Student: How does a binder grip a surface where greasy side chains lie among negatively charged ones? That is the problem at this site on a carrier domain-containing protein from Cytophagales.

The target sequence is: MITHKTNSLRQNIAQLIQQQKGIRTSRILTQSFEQLGFDLVDLIDIILAVEHKFEVTIPDEVPLNSVDDFVSFIKGEGAAAPLAVH

The starting minibinder, 91 residues long, is: DEEEEEEEEQELIRRIFKKAFRAVEKLIDKKAEDDEEEDEKKKKKMKEIAEKFLRGLLDALLELVEQGKADEEAFEEIFEEYIEAIAEAIN

This is the structural model for those sequences.
């Protein structure tokens, strides 16, 4: 089973969210943003941080309910192949 | 239909908040230029103050949605009110 690159991206996003909101990555990786208690201000803050770090623009119509939604967007936008970290 | 209206409202709110965050960053950068030695500490303090006002903005926008008065003009008016309040608070 080869999922290391997806897990690394997922972990990087979770760490970014922890840095922005001070929530343990274990919670971020297992709970939705609604379960984490994020309001819209929290979500926009996170969205802008992810856009900055990964140099992407996430359209306003893309639903973002969990870290996995960010992962899916970035992998789908990563131009064809996953831009494995390097 | 109803799903499309809810998505359009969420898109508008998301857009307004992206604009608000960018406006706050500009205000903080301009204010911090007066004291280059403490630029980073000043910016963090001003961001904390601004975040409290941005949460008030969220409450105001959600109240308009609940009242059925959510439109672009009303959102822009409240946005401008809160940005002015933030500018005064960090001045």
């Amino acid at each position: 089973m080869i999922t290391h690159k997806t897990n690394s991206l997922r972990q990087n996003i979770a760490q970014l969210i922890q840095q922005q909101k001070g929530i343990r990555t274990s919670r971020i990786l297992t709970q939705s943003f609604e379960q984490l208690g994020f309001d819209l201000v929290d979500l926009i803050d996170i969205i802008l941080a992810v856009e900055h770090k990964f140099e992407v623009t996430i359209p306003d119509e893309v639903p973002l309910n969990s870290v996995d939604d960010f992962v899916s967007f970035i992998k789908g936008e990563g131009a064809a192949a996953p831009l494995a970290v390097h | 239909d109803e799903e499309e209206e809810e998505e359009e409202e969420q898109e508008l709110i998301r857009r307004i908040f992206k604009k608000a965050f960018r406006a706050v960053e500009k205000l903080i950068d301009k204010k911090a230029e007066d004291d280059e030695e403490e630029d980073e500490k000043k910016k963090k303090k001003m961001k904390e103050i601004a975040e409290k006002f941005l949460r008030g903005l969220l409450d105001a926008l959600l109240e308009l949605v609940e009242q059925g008065k959510a439109d672009e003009e009303a959102f822009e008016e409240i946005f401008e009110e809160y940005i002015e309040a933030i500018a005064e608070a960090i001045n």

Tutor: The target presents Leu40, Val41, Ile44 and Leu48 among the acids Asp39, Asp42, Asp45, Glu51, Asp60 and Glu61. Covering hydrocarbon is generally favorable, but taking water away from a charge has a cost. All structures and outcomes here are computed predictions, untested by experiment. The starting design has no reliably predicted position on the target.

Student: What happens with p.Lys18Arg and p.Phe21Leu, in the binder's first helix?

Tutor: Predicted binding is weaker. One change keeps a positive charge and the other removes an aromatic ring, but neither design docks convincingly, so contacts cannot explain the result.

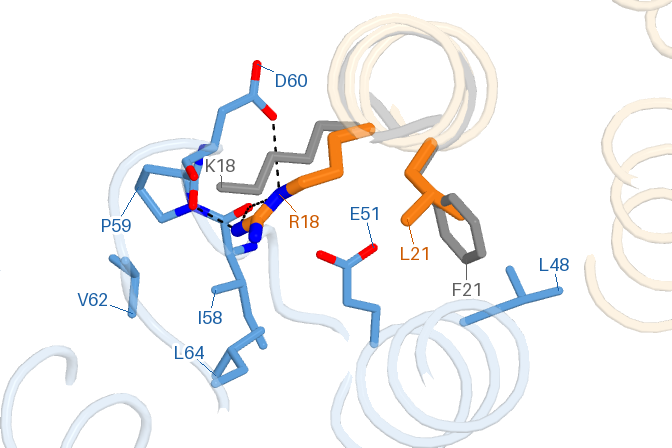
Changes p.Lys18Arg and p.Phe21Leu, with the old binder laid onto the new pose, show old side chains in gray, new ones in orange and target residues, including Leu48, Glu51 and Asp60, in blue. Here and below, any dashes link polar atoms that lie close in one sampled model; a bond that most other predictions lack is treated as absent in the text.

Student: And p.Lys18Arg alone?

Tutor: It too is inferior to the start by the score. Arginine by itself does not settle the binder in place.

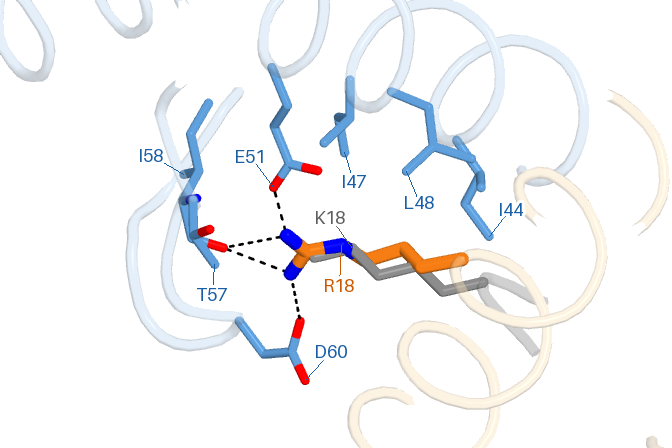
The change p.Lys18Arg is shown with target Ile44, Glu51, Ile58 and Asp60.

Student: What about p.Arg14Val and p.Phe17Leu in the first helix, with p.Arg55Pro and p.Leu58Lys in the second?

Tutor: This mutant has weaker predicted binding, so the start remains the best design so far. Proline may disturb the second helix, though there are no dependable contacts to consult.

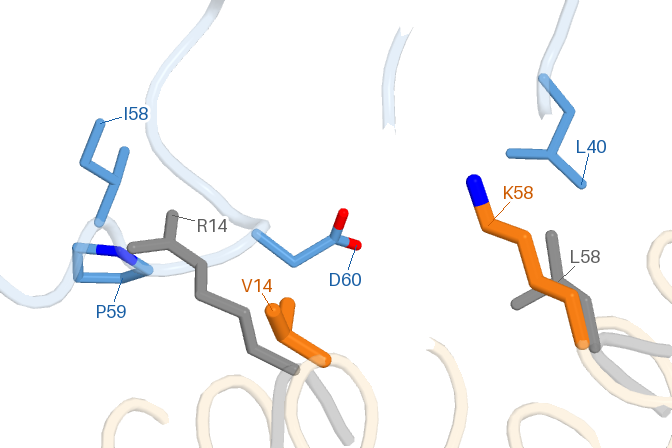
With the old binder laid onto the new pose, p.Arg14Val and p.Leu58Lys appear with target Leu40, Ile58, Pro59 and Asp60.

Student: How do p.Phe17Leu, p.Lys18Arg, p.Lys30Glu and p.Arg55Lys fare together?

Tutor: Predicted binding is stronger, making this the best design so far, and a defined interface appears. Binder Leu17 rests against target Leu40, Val41 and Ile44, while binder Arg18 forms salt bridges with target Glu51 and Asp60. From the second helix, Lys55 pairs with target Asp39 and Asp42 and lies against Val41. Binder Glu30 makes no lasting contact.

Hydrocarbon thus meets hydrocarbon, with positive charges answering the surrounding acids. That match plausibly explains the gain, but no single change can take the credit.

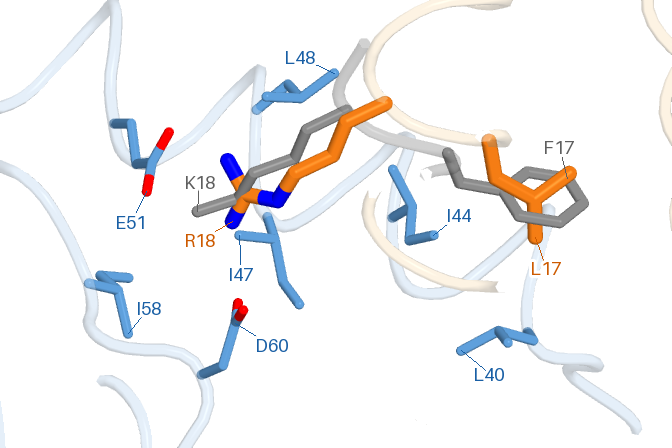
Changes p.Lys18Arg and p.Phe17Leu are drawn with target Leu40, Ile44, Glu51 and Asp60.

Student: Building on that, what do p.Arg18Phe, p.Phe21Leu, p.Glu51Ala and p.Lys55Met do?

Tutor: They make predicted binding far weaker, and the binder's placement becomes uncertain. Binder Arg18 and Lys55 can no longer offer their salt bridges, nor can binder Glu51 pair with target Lys21. Gone too is the Phe21 ring that covers target Val41, Ile44, Asp45 and Leu48. Lost charge pairing is a likely cause, although the effects cannot be separated.

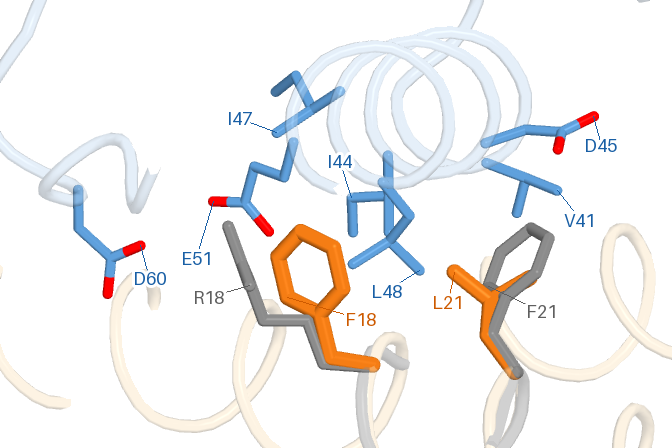
The mutant carrying p.Arg18Phe and p.Phe21Leu is laid onto the earlier pose, with target Ile44, Leu48, Glu51 and Asp60.

Student: Suppose the changes are p.Ile13Thr, p.Phe21Trp and p.Glu51Asp.

Tutor: That mutant is far inferior by the score and has no clear docking position. Binder Ile13 only grazes target Leu40 beforehand. Tryptophan may be too bulky for Phe21's place, and the shorter aspartate may reach target Lys21 poorly, but neither is tested alone.

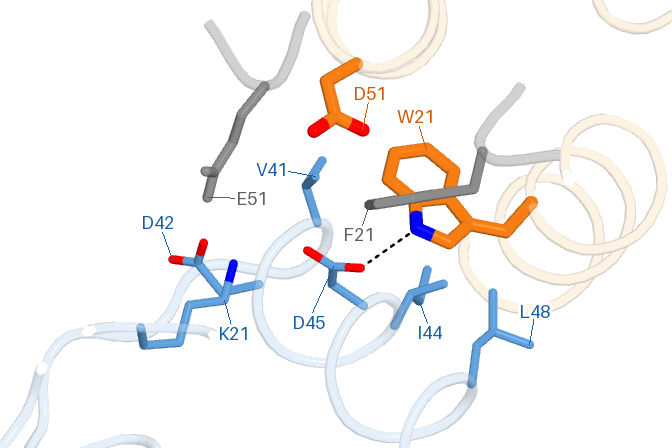
Changes p.Phe21Trp and p.Glu51Asp appear with target Lys21, Val41, Asp42 and Asp45.

Student: What does p.Glu11Leu do?

Tutor: It gives stronger predicted binding and is kept. Glu11, in the binder's first helix, has no stable partner, whereas leucine lies against the target's loop residues Asp60 and Glu61. Binder Arg14 also gains contact with Asp60. The benefit probably comes from added packing, from removing a negative charge near an acidic loop, or both.

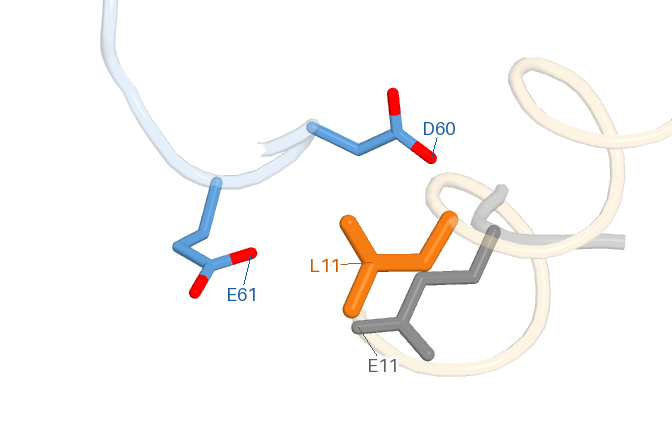
The change p.Glu11Leu is shown with target Asp60 and Glu61.

Student: And p.Arg14Thr, p.Arg22Gln and p.Glu51Ile?

Tutor: The result is superior by the score, and all three carry forward. Binder Thr14 keeps contact with target Asp60 but gives up arginine's contacts with Leu40 and Ile44. Binder Gln22 loses a faint touch on target Leu48 and Glu51.

In the second helix, the old Glu51 pairs with target Lys21 but also sits near the like charges of Asp42 and Asp45. Ile51 instead leans on target Val41. Binder Leu54 now reaches Val41 too, and binder Lys47 gains a hydrogen bond to target Gln20 and a salt bridge to Asp45. Relieving repulsion may be worth a lost salt bridge, though the gain belongs to the whole set.

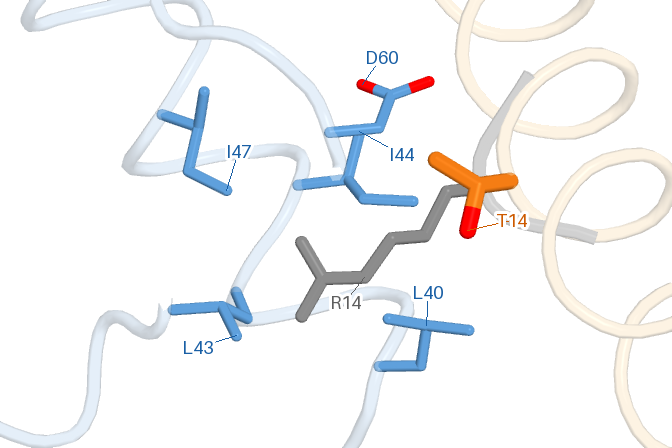
The change p.Arg14Thr is drawn with target Leu40, Ile44 and Asp60.

Student: How does p.Phe21Lys turn out?

Tutor: Predicted binding is much weaker, with no trustworthy placement left. This single change isolates binder position 21. Although target Asp45 is close, the ring mostly covers Val41, Ile44 and Leu48, and a charged side chain presumably suits that greasy surface poorly.

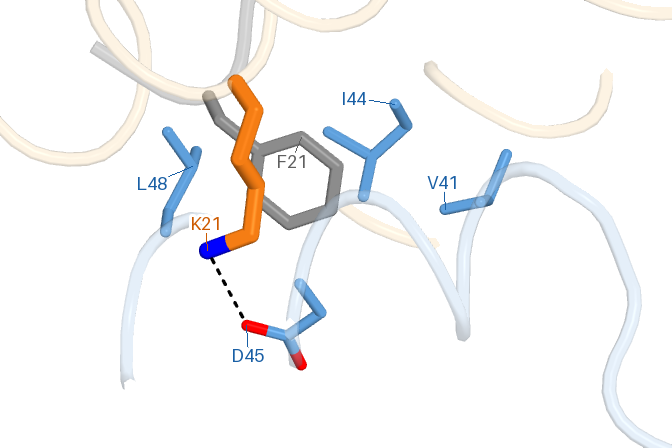
The change p.Phe21Lys appears with target Val41, Ile44, Asp45 and Leu48.

Student: What about p.Arg18Ile with p.Lys47Asn?

Tutor: By the score it is far inferior, and the docking becomes unreliable. Isoleucine cannot reproduce binder Arg18's salt bridges to target Glu51 and Asp60, or its hydrogen bond to the backbone of target Ile58. Asparagine lacks the charge that binder Lys47 offers target Asp45. Either loss could matter.

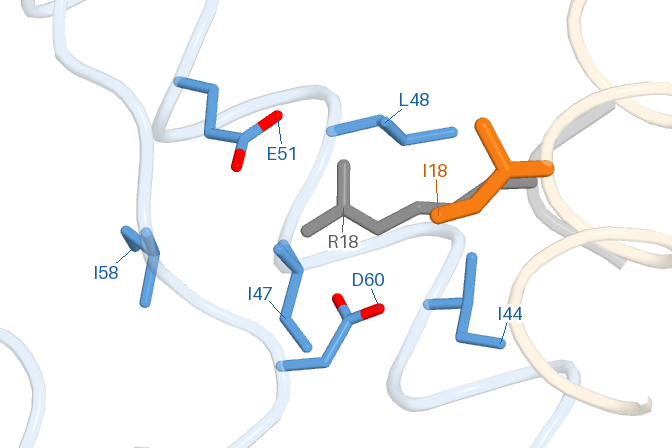
The mutant carrying p.Arg18Ile is laid onto the earlier pose, with target Glu51, Ile58 and Asp60.

Student: What follows from p.Thr14Val, p.Arg18Leu, p.Lys47Glu and p.Leu58Arg?

Tutor: Far weaker predicted binding, without a settled interface. Binder Thr14, next to target Asp60, loses its hydroxyl, and Arg18's polar links go again. In the earlier arrangement, binder Glu47 would face target Asp45, and binder Arg58 would bring charge to target Leu40 and Val41, where leucine had packed. Several mismatches may add up.

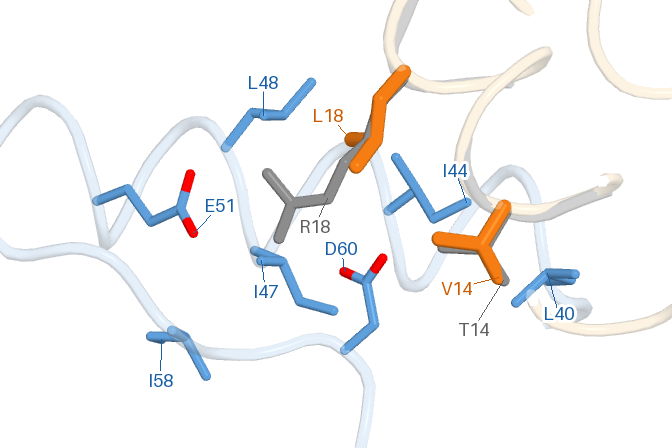
The mutant carrying p.Arg18Leu and p.Thr14Val is laid onto the earlier pose, with target Leu40, Ile44, Glu51 and Asp60.

Student: And p.Thr14Met, p.Arg18Pro and p.Phe21Val?

Tutor: This mutant is also far inferior by the score and cannot be placed with confidence. Proline removes the arginine's salt bridges and may distort the first helix, while valine offers less surface than the ring it replaces. Methionine's effect beside target Asp60 cannot be told apart.

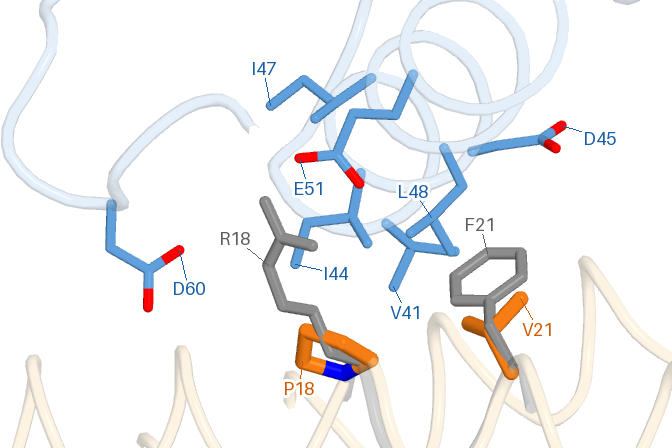
The mutant carrying p.Phe21Val and p.Arg18Pro is laid onto the earlier pose, with target Val41, Ile44, Leu48 and Glu51.

Student: How about p.Asp1Ser and p.Asp35Leu?

Tutor: Predicted binding is stronger, so both join the best design so far. Neither position, at the binder's tip and in its first helix, holds a target contact before or after. Elsewhere, binder Leu11 picks up target Glu61 again, and binder Lys47 loses its hydrogen bond to target Gln20. These shifts do not clearly explain the gain. A less negative binder might simply suit an acidic site.

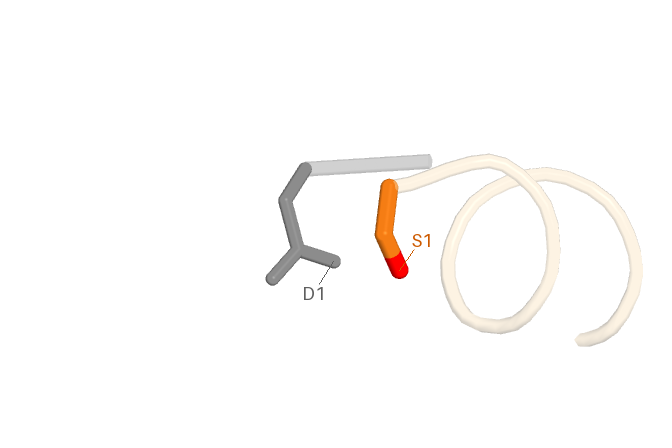
The change p.Asp1Ser is shown with the old binder laid onto the new pose and no target residue near enough to draw.

Student: What do p.Leu11Val and p.Lys44Val give?

Tutor: Weaker predicted binding, so neither is kept. Binder Val11 loses leucine's contacts with target Asp60 and Glu61, and binder Val44 loses lysine's light brush with target Gln19. Valine may be too short, and it is also less comfortable in helices.

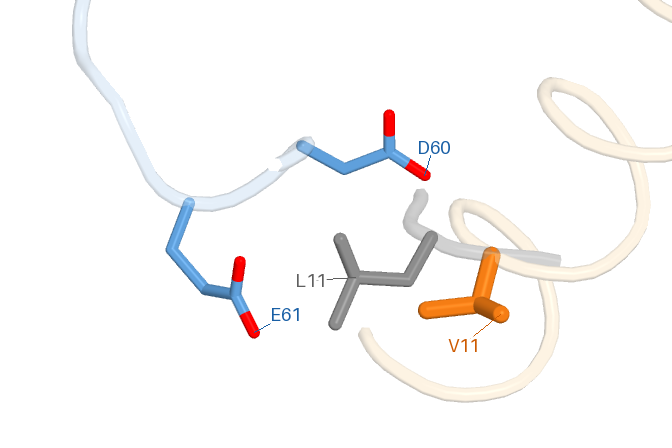
The change p.Leu11Val is drawn with target Asp60 and Glu61.

Student: What happens with p.Phe21Leu and p.Glu25Tyr?

Tutor: Predicted binding is about unchanged, and the best design so far stands. Binder Leu21 keeps target Ile44, Asp45 and Leu48 but loses Val41. Where binder Glu25 has no regular partner, tyrosine hydrogen-bonds to target Asp45 and its backbone and lies against Leu48. Binder Gln22 also reaches Leu48, and binder Lys47 regains target Gln20. These additions may offset the smaller side chain at position 21.

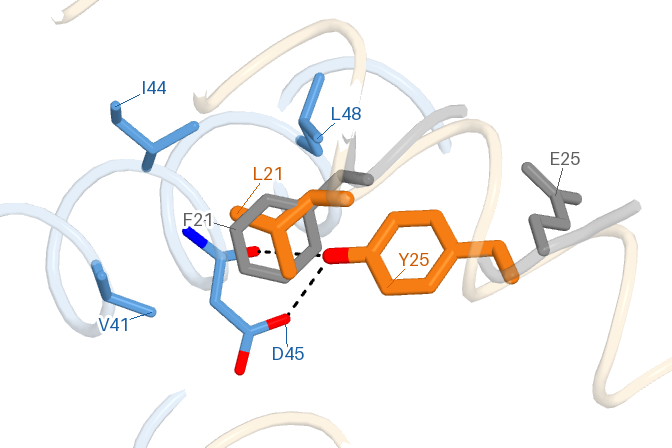
Changes p.Phe21Leu and p.Glu25Tyr appear with target Val41, Ile44, Asp45 and Leu48.

Student: And p.Phe21Leu with p.Ile13Phe and p.Leu58Ala?

Tutor: That combination is far inferior by the score. Binder Phe13 meets target Leu40 more fully than isoleucine does, but binder Leu21 reaches only Ile44 and Asp45. Binder Leu58 covers target Asp39, Leu40 and Val41, whereas alanine merely skims Val41, and binder Leu54 loses Val41 as well. Thinner coverage of the greasy patch is the likely cost.

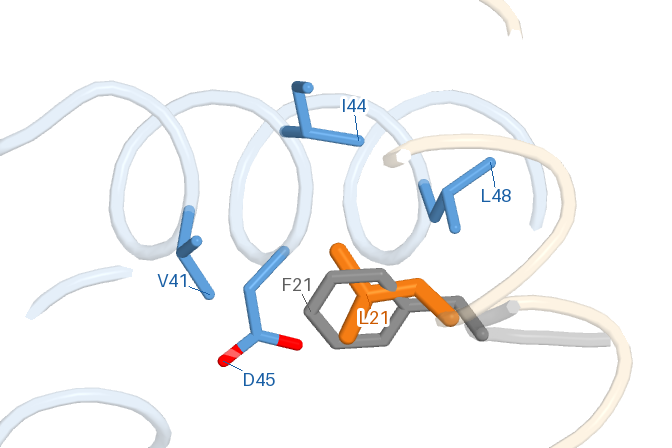
The change p.Phe21Leu is shown with target Val41, Ile44, Asp45 and Leu48.

Student: Which design is best overall?

Tutor: The one carrying p.Asp1Ser, p.Glu11Leu, p.Arg14Thr, p.Phe17Leu, p.Lys18Arg, p.Arg22Gln, p.Lys30Glu, p.Asp35Leu, p.Glu51Ile and p.Arg55Lys. Its predicted binding is far stronger than the start's, and its interface is modelled with confidence.

Its sequence is: SEEEEEEEEQLLITRILRKAFQAVEKLIDEKAEDLEEEDEKKKKKMKEIAIKFLKGLLDALLELVEQGKADEEAFEEIFEEYIEAIAEAIN

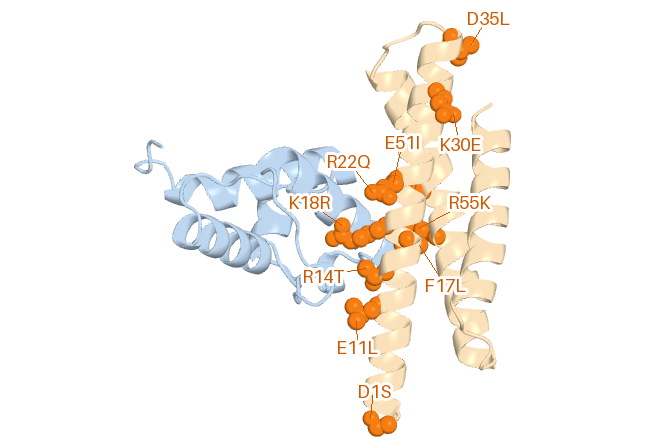
The whole final complex shows the target in pale blue and the binder in pale orange, with side chains that differ from the start as orange spheres.

Student: So what does this target want from a binder?

Tutor: The predictions favor a hydrophobic center bordered by positive charges. Binder Leu17, Phe21, Leu54 and Leu58 together cover target Leu40, Val41, Ile44 and Leu48. Around them, long basic side chains meet the acids: binder Arg18 with target Glu51 and Asp60, binder Lys47 with target Asp45, and binder Lys55 with target Asp39 and Asp42. Leucine at binder position 11 is preferred to glutamate beside the target's acidic loop, which binder Thr14 also touches.

They disfavor lysine at binder position 21, where leucine is tolerated in the mutant that also has Tyr25. With less certainty, because those changes come in groups, they argue against replacing binder Arg18, shrinking or charging binder Leu58, putting proline in the helices, and pointing acids at the target's own.